An antibody Fv against the sheet face of CyaY

A tryptophan lying exposed on a β-sheet, with a histidine beside it, marked the site addressed on the iron-sulfur cluster assembly protein CyaY of Azotobacter vinelandii. Every gain, loss and neutral effect described here was estimated by computation, as was every structure, and none was measured.

The target sequence was: MSLTEARFHELIDDLQQNVEDVFEDSDLDVDLENSAGVLSVRFENGSQLILSRQEPLRQLWLAARSGGFHFDYDEAGGRWICDASGDSLGELLARVTLEQIGEELEFPEL

The starting Fv was: VH: QVTLVESGGGVVQPGRSLRLSCAFSGFSLSDSAVGVGWIRQAPGKGLEWVAHIYWDDDKYYNPSLKSRFTISRDNSKNTLYLQMNSLRAEDTAVYFCARVTWSNDFLFDYWGQGTTVTVSS VL: DIQMTQSPSFLSASVGDRVSITCKASQDIKRYVAWYQQKPGKAPKLLIYYASYLQSGVPDRFSGSGSGTDFTLTISSLQPEDFATYYCQQYYSYPWTFGQGTKLEIK

Backbone model:
């Protein structure tokens, strides 16, 4: 266990704020809800992204149209890395947003 | 209470078609981050994933069945369908309808009791 | 396609025993394994997902472990209602595939 509980929650809060900022700064009409530490991004076409925290494993989980993705924090790189593909959270968010709504968004290094 | 009830099974000859239905309640495909799908089990055998469909009509199929089977839904009736064409003896199985949701990593958390399809000449 | 091979195919044990069932994937699937219980004449029931997460409502005598290619379902103190067939499932990549099953009988 490389992260303390407090550090883990701080990192998740920061990434969720960054994701909210990207969508709020976009021209996209999305519904953002952050409740009980879960961020939901609902698009006009009804599709959704859900970013939740899994404290026991110190993971971020992303639910998208095509399935669930699980991320570990890479302290050295300062980014969340998908355990299956090695993609960063920012890369995968860009990909699933393009897949779900056809829009190209840029995410910060996450 | 989540429930799923399958129907439309029966005995059919090879080469014929059959449509299965699954009426579900306690959730709606109009709600985000849910899906429903079909899993089958041949007599005395294990489980085989057939197909599933998400609330936004995105569909996934077992490649071995995709050419003959079509999944669809009618949200106004809370009903999932499986159209099975060009049926073969190896399609003989119990067909289960099941729900997926994001909170269990999109795995099948609620299942119906199944409907039996028998393909024989 | 990813093949999931369970062992043993058949297991006989007494109430109160600790039992383990293993599942081996034909390639690295990280932690993308689920376990299901199926009683005769009934639909399967989800027990475990992401290798070790217990589904809501499942007794905590069930546990899952493993990563990569080797996974284990453990029942810490076997109860009479645990007589069933157990299946593992990978969901790392499509098509989703199941193990062939392990039939657990209570002595």
């Amino acid at each position: 266990m490389s992260l303390t509980e407090a550090r883990f929650h701080e990192l998740i809060d920061d990434l969720q704020q960054n994701v909210e900022d990207v969508f709020e700064d976009s021209d996209l009409d999305v519904d953002l809800e952050n409740s009980a530490g879960v961020l939901s991004v609902r698009f006009e076409n009804g599709s959704q992204l859900i970013l939740s925290r899994q404290e026991p494993l110190r993971q971020l989980w992303l639910a998208a149209r095509s399935g669930g993705f699980h991320f570990d924090y890479d302290e050295a790189g300062g980014r969340w890395i998908c355990d299956a593909s090695g993609d960063s959270l920012g890369e995968l968010l860009a990909r699933v947003t393009l897949e779900q709504i056809g829009e190209e968004l840029e995410f910060p290094e996450l | 209470q989540v429930t799923l009830v399958e129907s439309g099974g029966g005995v059919v000859q090879p080469g014929r078609s059959l449509r299965l239905s699954c009426a579900f309640s306690g959730f709606s495909l109009s709600d985000s981050a849910v899906g429903v799908g079909w899993i089958r089990q041949a007599p005395g055998k294990g489980l085989e994933w057939v197909a599933h469909i998400y609330w936004d009509d995105d569909k996934y199929y077992n490649p071995s069945l995709k050419s003959r089977f079509t999944i669809s839904r009618d949200n106004s009736k809370n009903t999932l369908y499986l159209q099975m064409n060009s049926l073969r003896a190896e399609d003989t199985a119990v067909y289960f309808c099941a729900r997926v949701t994001w909170s269990n990593d999109f795995l099948f958390d609620y299942w119906g009791q199944g409907t039996t399809v028998t393909v024989s000449s | 396609d990813i093949q999931m091979t369970q062992s043993p195919s058949f297991l006989s044990a007494s109430v109160g025993d600790r039992v383990s069932i293993t599942c081996k994937a034909s390639q690295d699937i990280k932690r993308y394994v689920a376990w299901y219980q199926q009683k005769p004449g009934k639909a399967p029931k989800l027990l475990i997902y992401y290798a070790s997460y217990l589904q809501s409502g499942v007794p905590d005598r069930f546990s899952g472990s493993g990563s990569g290619t080797d996974f284990t379902l453990t029942i810490s103190s076997l109860q009479p209602e645990d007589f069933a067939t157990y299946y593992c499932q990978q969901y790392y990549s499509y098509p989703w595939t199941f193990g062939q099953g392990t039939k657990l009988e209570i002595k």

Residues were numbered sequentially along each chain, without an antibody scheme. Antibody residues are labelled heavy or light, and all others belong to CyaY. Each variant was built on and compared with the best design so far, called the template.

In the starting model, light Tyr49, Tyr50 and Tyr53 gathered around target Trp61. Light Tyr32 and heavy Asp105 hydrogen-bonded to target His70, heavy Trp102 and Phe106 covered the neighboring sheet, and heavy Asp56 and Asp58 met target Arg65.

Heavy Asp31Thr with heavy Ser64Ala came out slightly behind in the prediction. Neither original residue, in CDR-H1 and the framework respectively, had a steady contact with CyaY. The variant could not be placed confidently, so contacts offered no explanation.

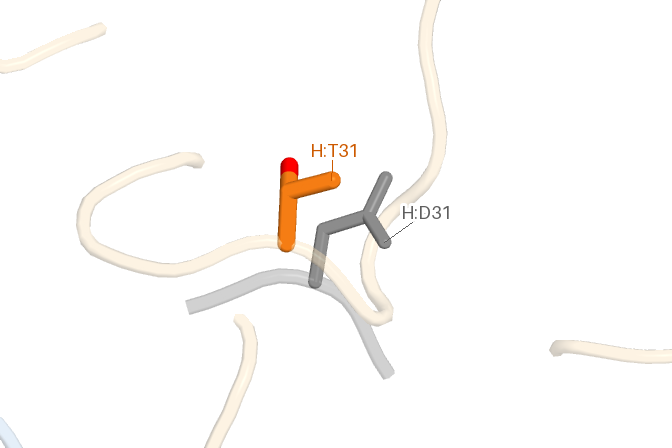
Heavy Asp31Thr is shown with the old side chain gray and the new one orange; target residues, blue in the close-ups, were too distant to draw. In every panel, a dashed line is a polar contact in that particular model; the text goes by what most predictions agree on, which may be fewer bonds.

Heavy Asp31Thr alone was predicted to be tolerated, and the template stayed unchanged. The threonine gained a backbone hydrogen bond with target Arg42 and new packing appeared nearby, but heavy Ser32 lost its hydrogen bond to target Gln48. These changes may have offset one another.

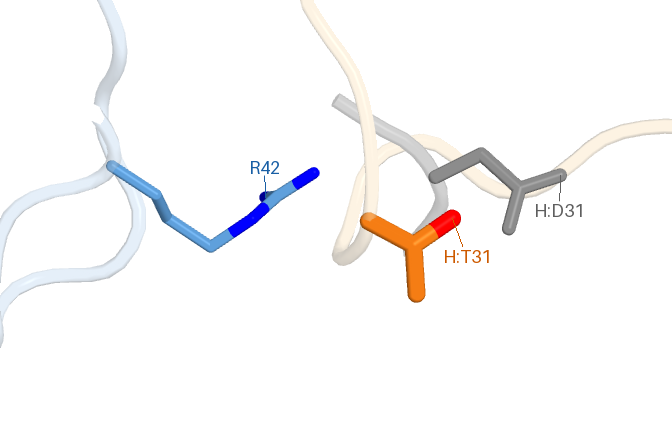
Heavy Asp31Thr is shown with target Arg42.

Heavy Asp56Glu, in CDR-H2, was predicted to improve binding greatly and was carried forward. The aspartate had formed a salt bridge with target Arg65, whereas the glutamate, longer by one methylene, only grazed Asn45 and Ser47. Heavy Asp58 took over the salt bridge, suggesting that the benefit lay in a better-placed charge pair.

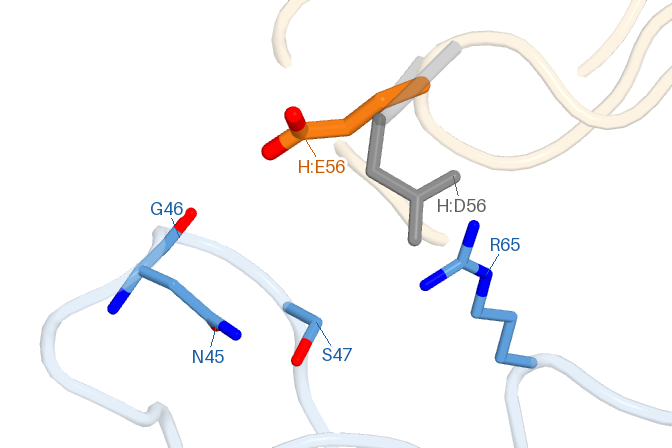
Heavy Asp56Glu is shown with target Asn45, Gly46, Ser47 and Arg65.

Heavy Thr101Tyr, heavy Leu107Tyr and light Tyr94Thr together were strongly disfavored by the calculation. None of these CDR-H3 and CDR-L3 positions had steadily touched the target, and no reliable complex emerged. The bulky new rings may have disturbed CDR-H3, although their effect was not isolated.

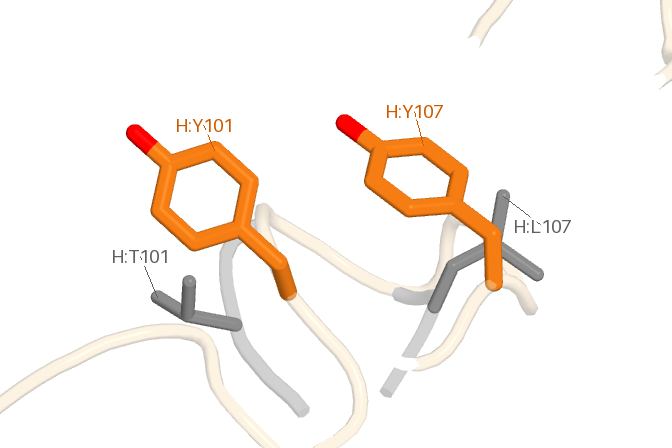
Heavy Thr101Tyr and Leu107Tyr are shown, with no target residue near enough to draw.

The combination of heavy Ser32Leu, heavy Glu56Thr and light Tyr50Asn was predicted to be severely damaging, and its pose was uncertain. In the template, light Tyr50 of CDR-L2 lay against target Leu57, Gln59, Trp61 and His70 and hydrogen-bonded to Gln59 and Asp83, a span that asparagine was unlikely to cover. Leucine also lacked the hydroxyl of heavy Ser32, a hydrogen-bond partner of target Gln48, and the recently adopted glutamate was gone. Any of these losses could have contributed.

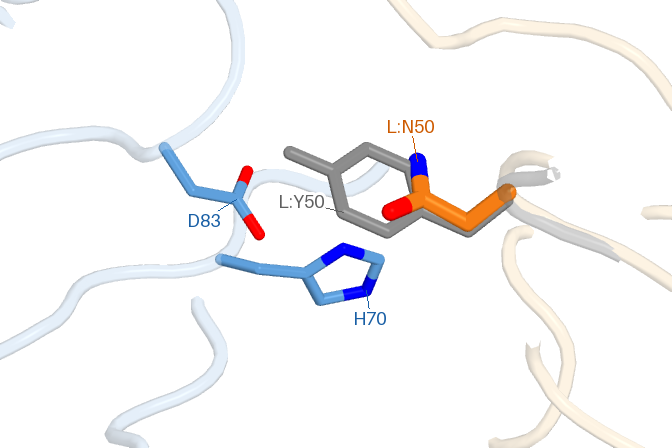
Light Tyr50Asn is shown with target His70 and Asp83, the old binder overlaid on the new pose.

Heavy Asp58Gln with light Tyr32Ser and Tyr50Thr came out far behind in the prediction, without a dependable pose. Glutamine removed the charge that had paired with target Arg65. Light Tyr32, in CDR-L1, had hydrogen-bonded to target His70 and Asp83 and rested against His70 and Ala84. Serine and threonine each kept a hydroxyl, but probably had neither the reach nor the packing surface of the tyrosines.

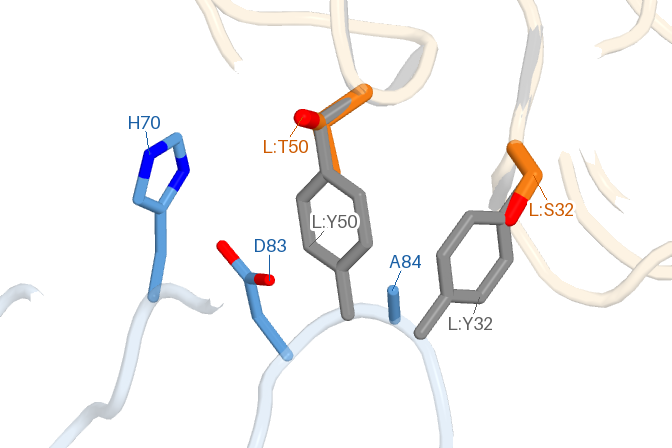
Light Tyr50Thr and Tyr32Ser are shown with target His70, Asp83 and Ala84, the old binder overlaid on the new pose.

A variant carrying heavy Asp31Thr, Ser64Ala, Val100Ile and Ser103Gln was expected to help slightly and became the template. Heavy Asp31 had by then acquired a hydrogen bond to target Gln48, which the threonine gave up. The framework position and the two CDR-H3 positions made no steady contact before or after, so the interface did not account for the small gain.

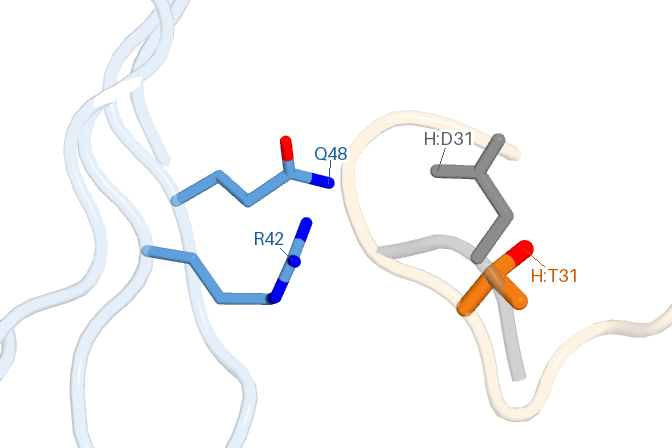
Heavy Asp31Thr is shown with target Arg42 and Gln48.

Heavy Asp57Gly with light Tyr94Thr was predicted to impair binding. Neither position engaged CyaY in either form, but heavy Glu56 now lay against target Ser47 and Arg65, while heavy Trp55 lost its contact with target Ser47. Glycine may have loosened CDR-H2 and let its neighbors shift.

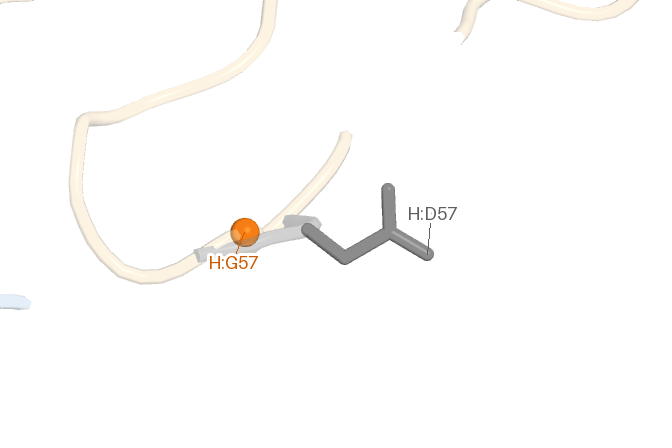
Heavy Asp57Gly is shown, with no target residue within drawing distance.

Heavy Trp55Gln with light Tyr32Gln and Tyr50Phe was expected to hurt badly, and the Fv could not be positioned with confidence. Heavy Trp55 had covered target Ser47, Ala64 and Arg65. The glutamines removed aromatic surface from both chains, and phenylalanine lacked the hydroxyl with which light Tyr50 could bond to target Gln59 and Asp83. The individual costs could not be separated.

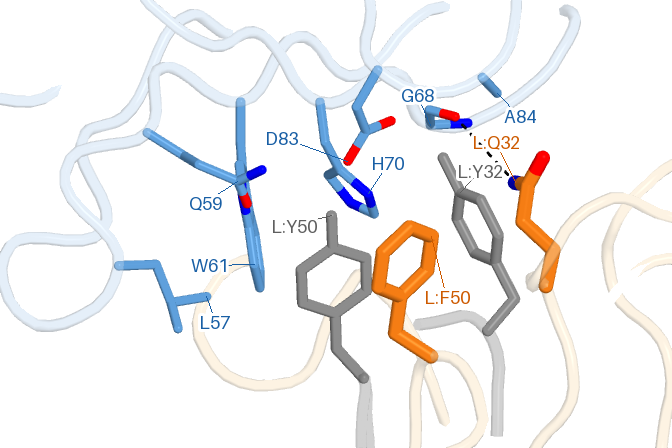
Light Tyr50Phe and Tyr32Gln are shown with target residues including Gln59, Trp61, His70 and Asp83.

Heavy Trp55Tyr was predicted to be neutral and was not adopted. The smaller ring still met target Ser47 and Arg65 but no longer Ala64. Elsewhere, gains such as heavy Tyr54 against target Ser66 and Gly67 accompanied losses at Gln48 and Gln54. The full indole therefore appeared dispensable.

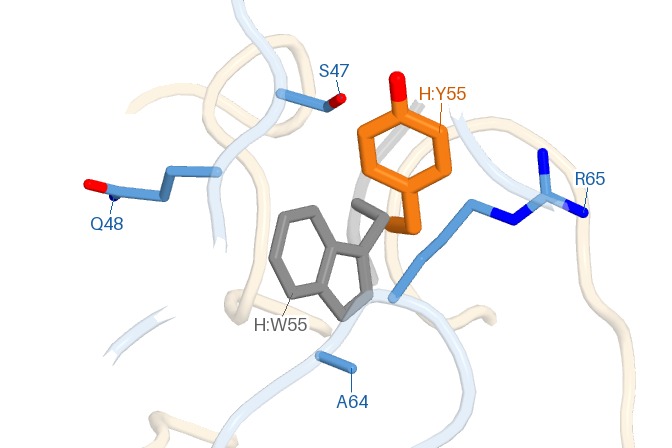
Heavy Trp55Tyr is shown with target Ser47, Gln48, Ala64 and Arg65.

Heavy Ala33Val, heavy Trp55Phe and light Tyr94Thr were together predicted to be advantageous, and all three entered the template. The valine, in CDR-H1, reached target Ala63 where alanine had made no steady contact, plausibly extending the nonpolar cover of the sheet. The phenylalanine gave up the tryptophan's packing and merely brushed Asn45, Gly46 and Ser47, while light position 94 remained out of contact. Heavy Thr31 gained a hydrogen bond to target Gln48, and heavy Ser32 shifted its packing from that residue to target Arg65. No single mutation could be credited.

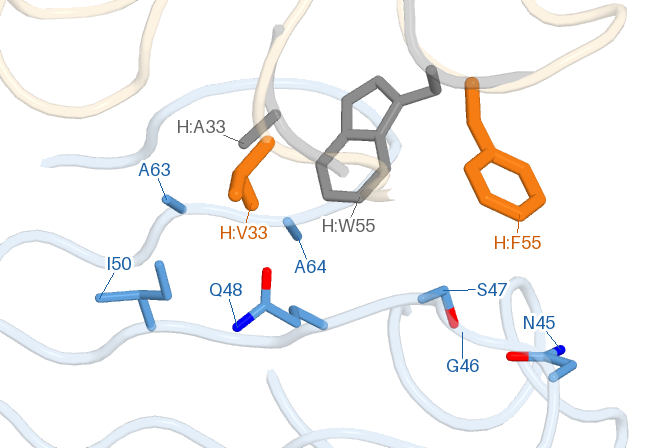
Heavy Trp55Phe and Ala33Val are shown with target residues including Asn45, Gly46, Ser47 and Ala63.

The reversions heavy Phe55Trp and Gln103Ser were disfavored by the calculation. Tryptophan pressed against target Asn45, Ser47 and Arg65, and heavy position 103 stayed clear of CyaY. However, heavy Thr31 lost its bond to target Gln48, and light Tyr53 its contact with target Pro56. Closer packing in one place may have cost fit elsewhere.

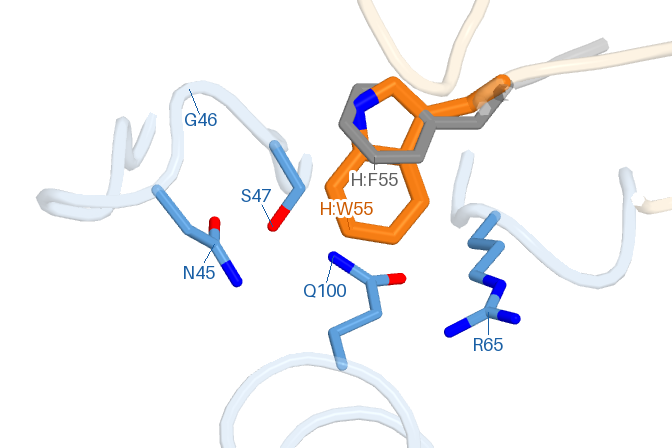
Heavy Phe55Trp is shown with target Asn45, Gly46, Ser47, Arg65 and Gln100.

Heavy Asp105His, in CDR-H3, was predicted to impair binding severely. The aspartate had nestled against target Trp61 and His70 and hydrogen-bonded to the latter, whereas histidine yielded no trustworthy pose. As the only mutation, it suggested that a larger, mostly neutral ring could not stand in for the compact carboxylate.

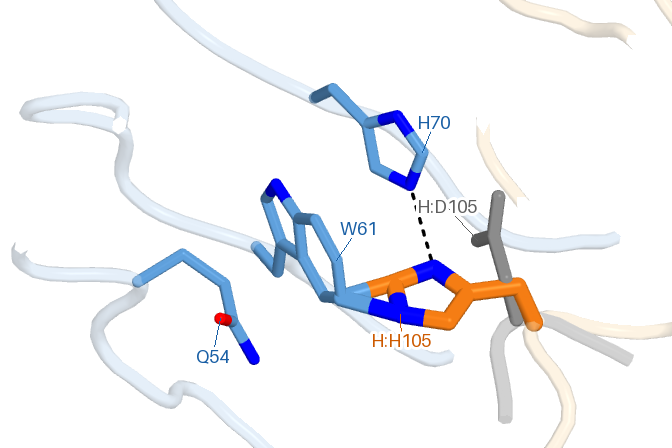
Heavy Asp105His is shown with target Gln54, Trp61 and His70.

Heavy Phe55Trp with heavy Thr101Glu came out level in the prediction, and the template was retained. Tryptophan settled on target Asn45 and Gly46, which phenylalanine had only skimmed, and the glutamate, like the threonine, found no steady partner. Tryptophan was thus not always a liability here, and its effect may have depended on the accompanying mutation.

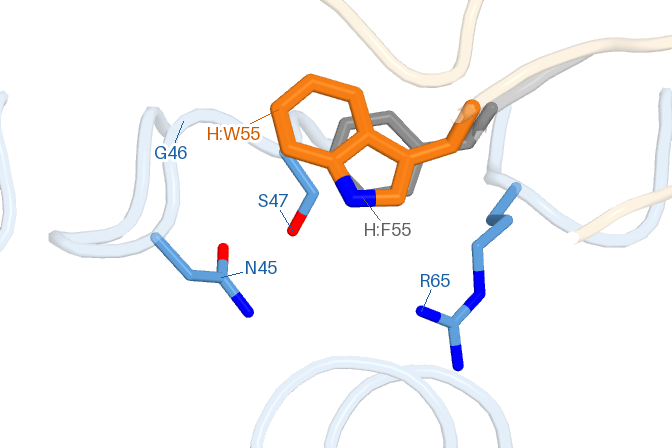
Heavy Phe55Trp is shown with target Asn45, Gly46, Ser47 and Arg65.

The best design overall carried heavy Asp31Thr, Ala33Val, Trp55Phe, Asp56Glu, Ser64Ala, Val100Ile and Ser103Gln, together with light Tyr94Thr. It came out far ahead of the starting Fv in the prediction, with a confidently modelled interface.

Its sequence was: VH: QVTLVESGGGVVQPGRSLRLSCAFSGFSLSTSVVGVGWIRQAPGKGLEWVAHIYFEDDKYYNPALKSRFTISRDNSKNTLYLQMNSLRAEDTAVYFCARITWQNDFLFDYWGQGTTVTVSS VL: DIQMTQSPSFLSASVGDRVSITCKASQDIKRYVAWYQQKPGKAPKLLIYYASYLQSGVPDRFSGSGSGTDFTLTISSLQPEDFATYYCQQYYSTPWTFGQGTKLEIK

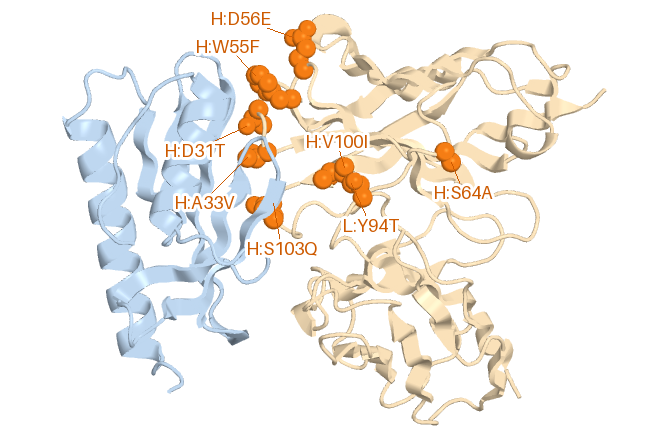
The whole final complex is shown with CyaY pale blue, the Fv pale orange and side chains differing from the start as orange spheres.

The predictions favored aromatic cover around target Trp61 and His70, anchored by hydrogen bonds. Light Tyr32 and Tyr50 supplied both rings and hydroxyls, light Tyr49 and Tyr53 added packing, and heavy Asp105 gave the target histidine a short acidic partner. The patch around target Ile50 and Ala63 accommodated the nonpolar heavy Val33, Trp102 and Phe106, while target Gln48 was met by the small, polar heavy Thr31 and Ser32. Near target Arg65, the calculation preferred glutamate to aspartate at heavy position 56, with heavy Asp58 making the salt bridge, and accepted several aromatic residues at heavy position 55.

The clearest change to avoid was histidine at heavy position 105. On evidence from combined mutations only, the predictions also argued against replacing light Tyr32 or Tyr50, introducing tyrosines at heavy positions 101 and 107, and placing glycine at heavy position 57.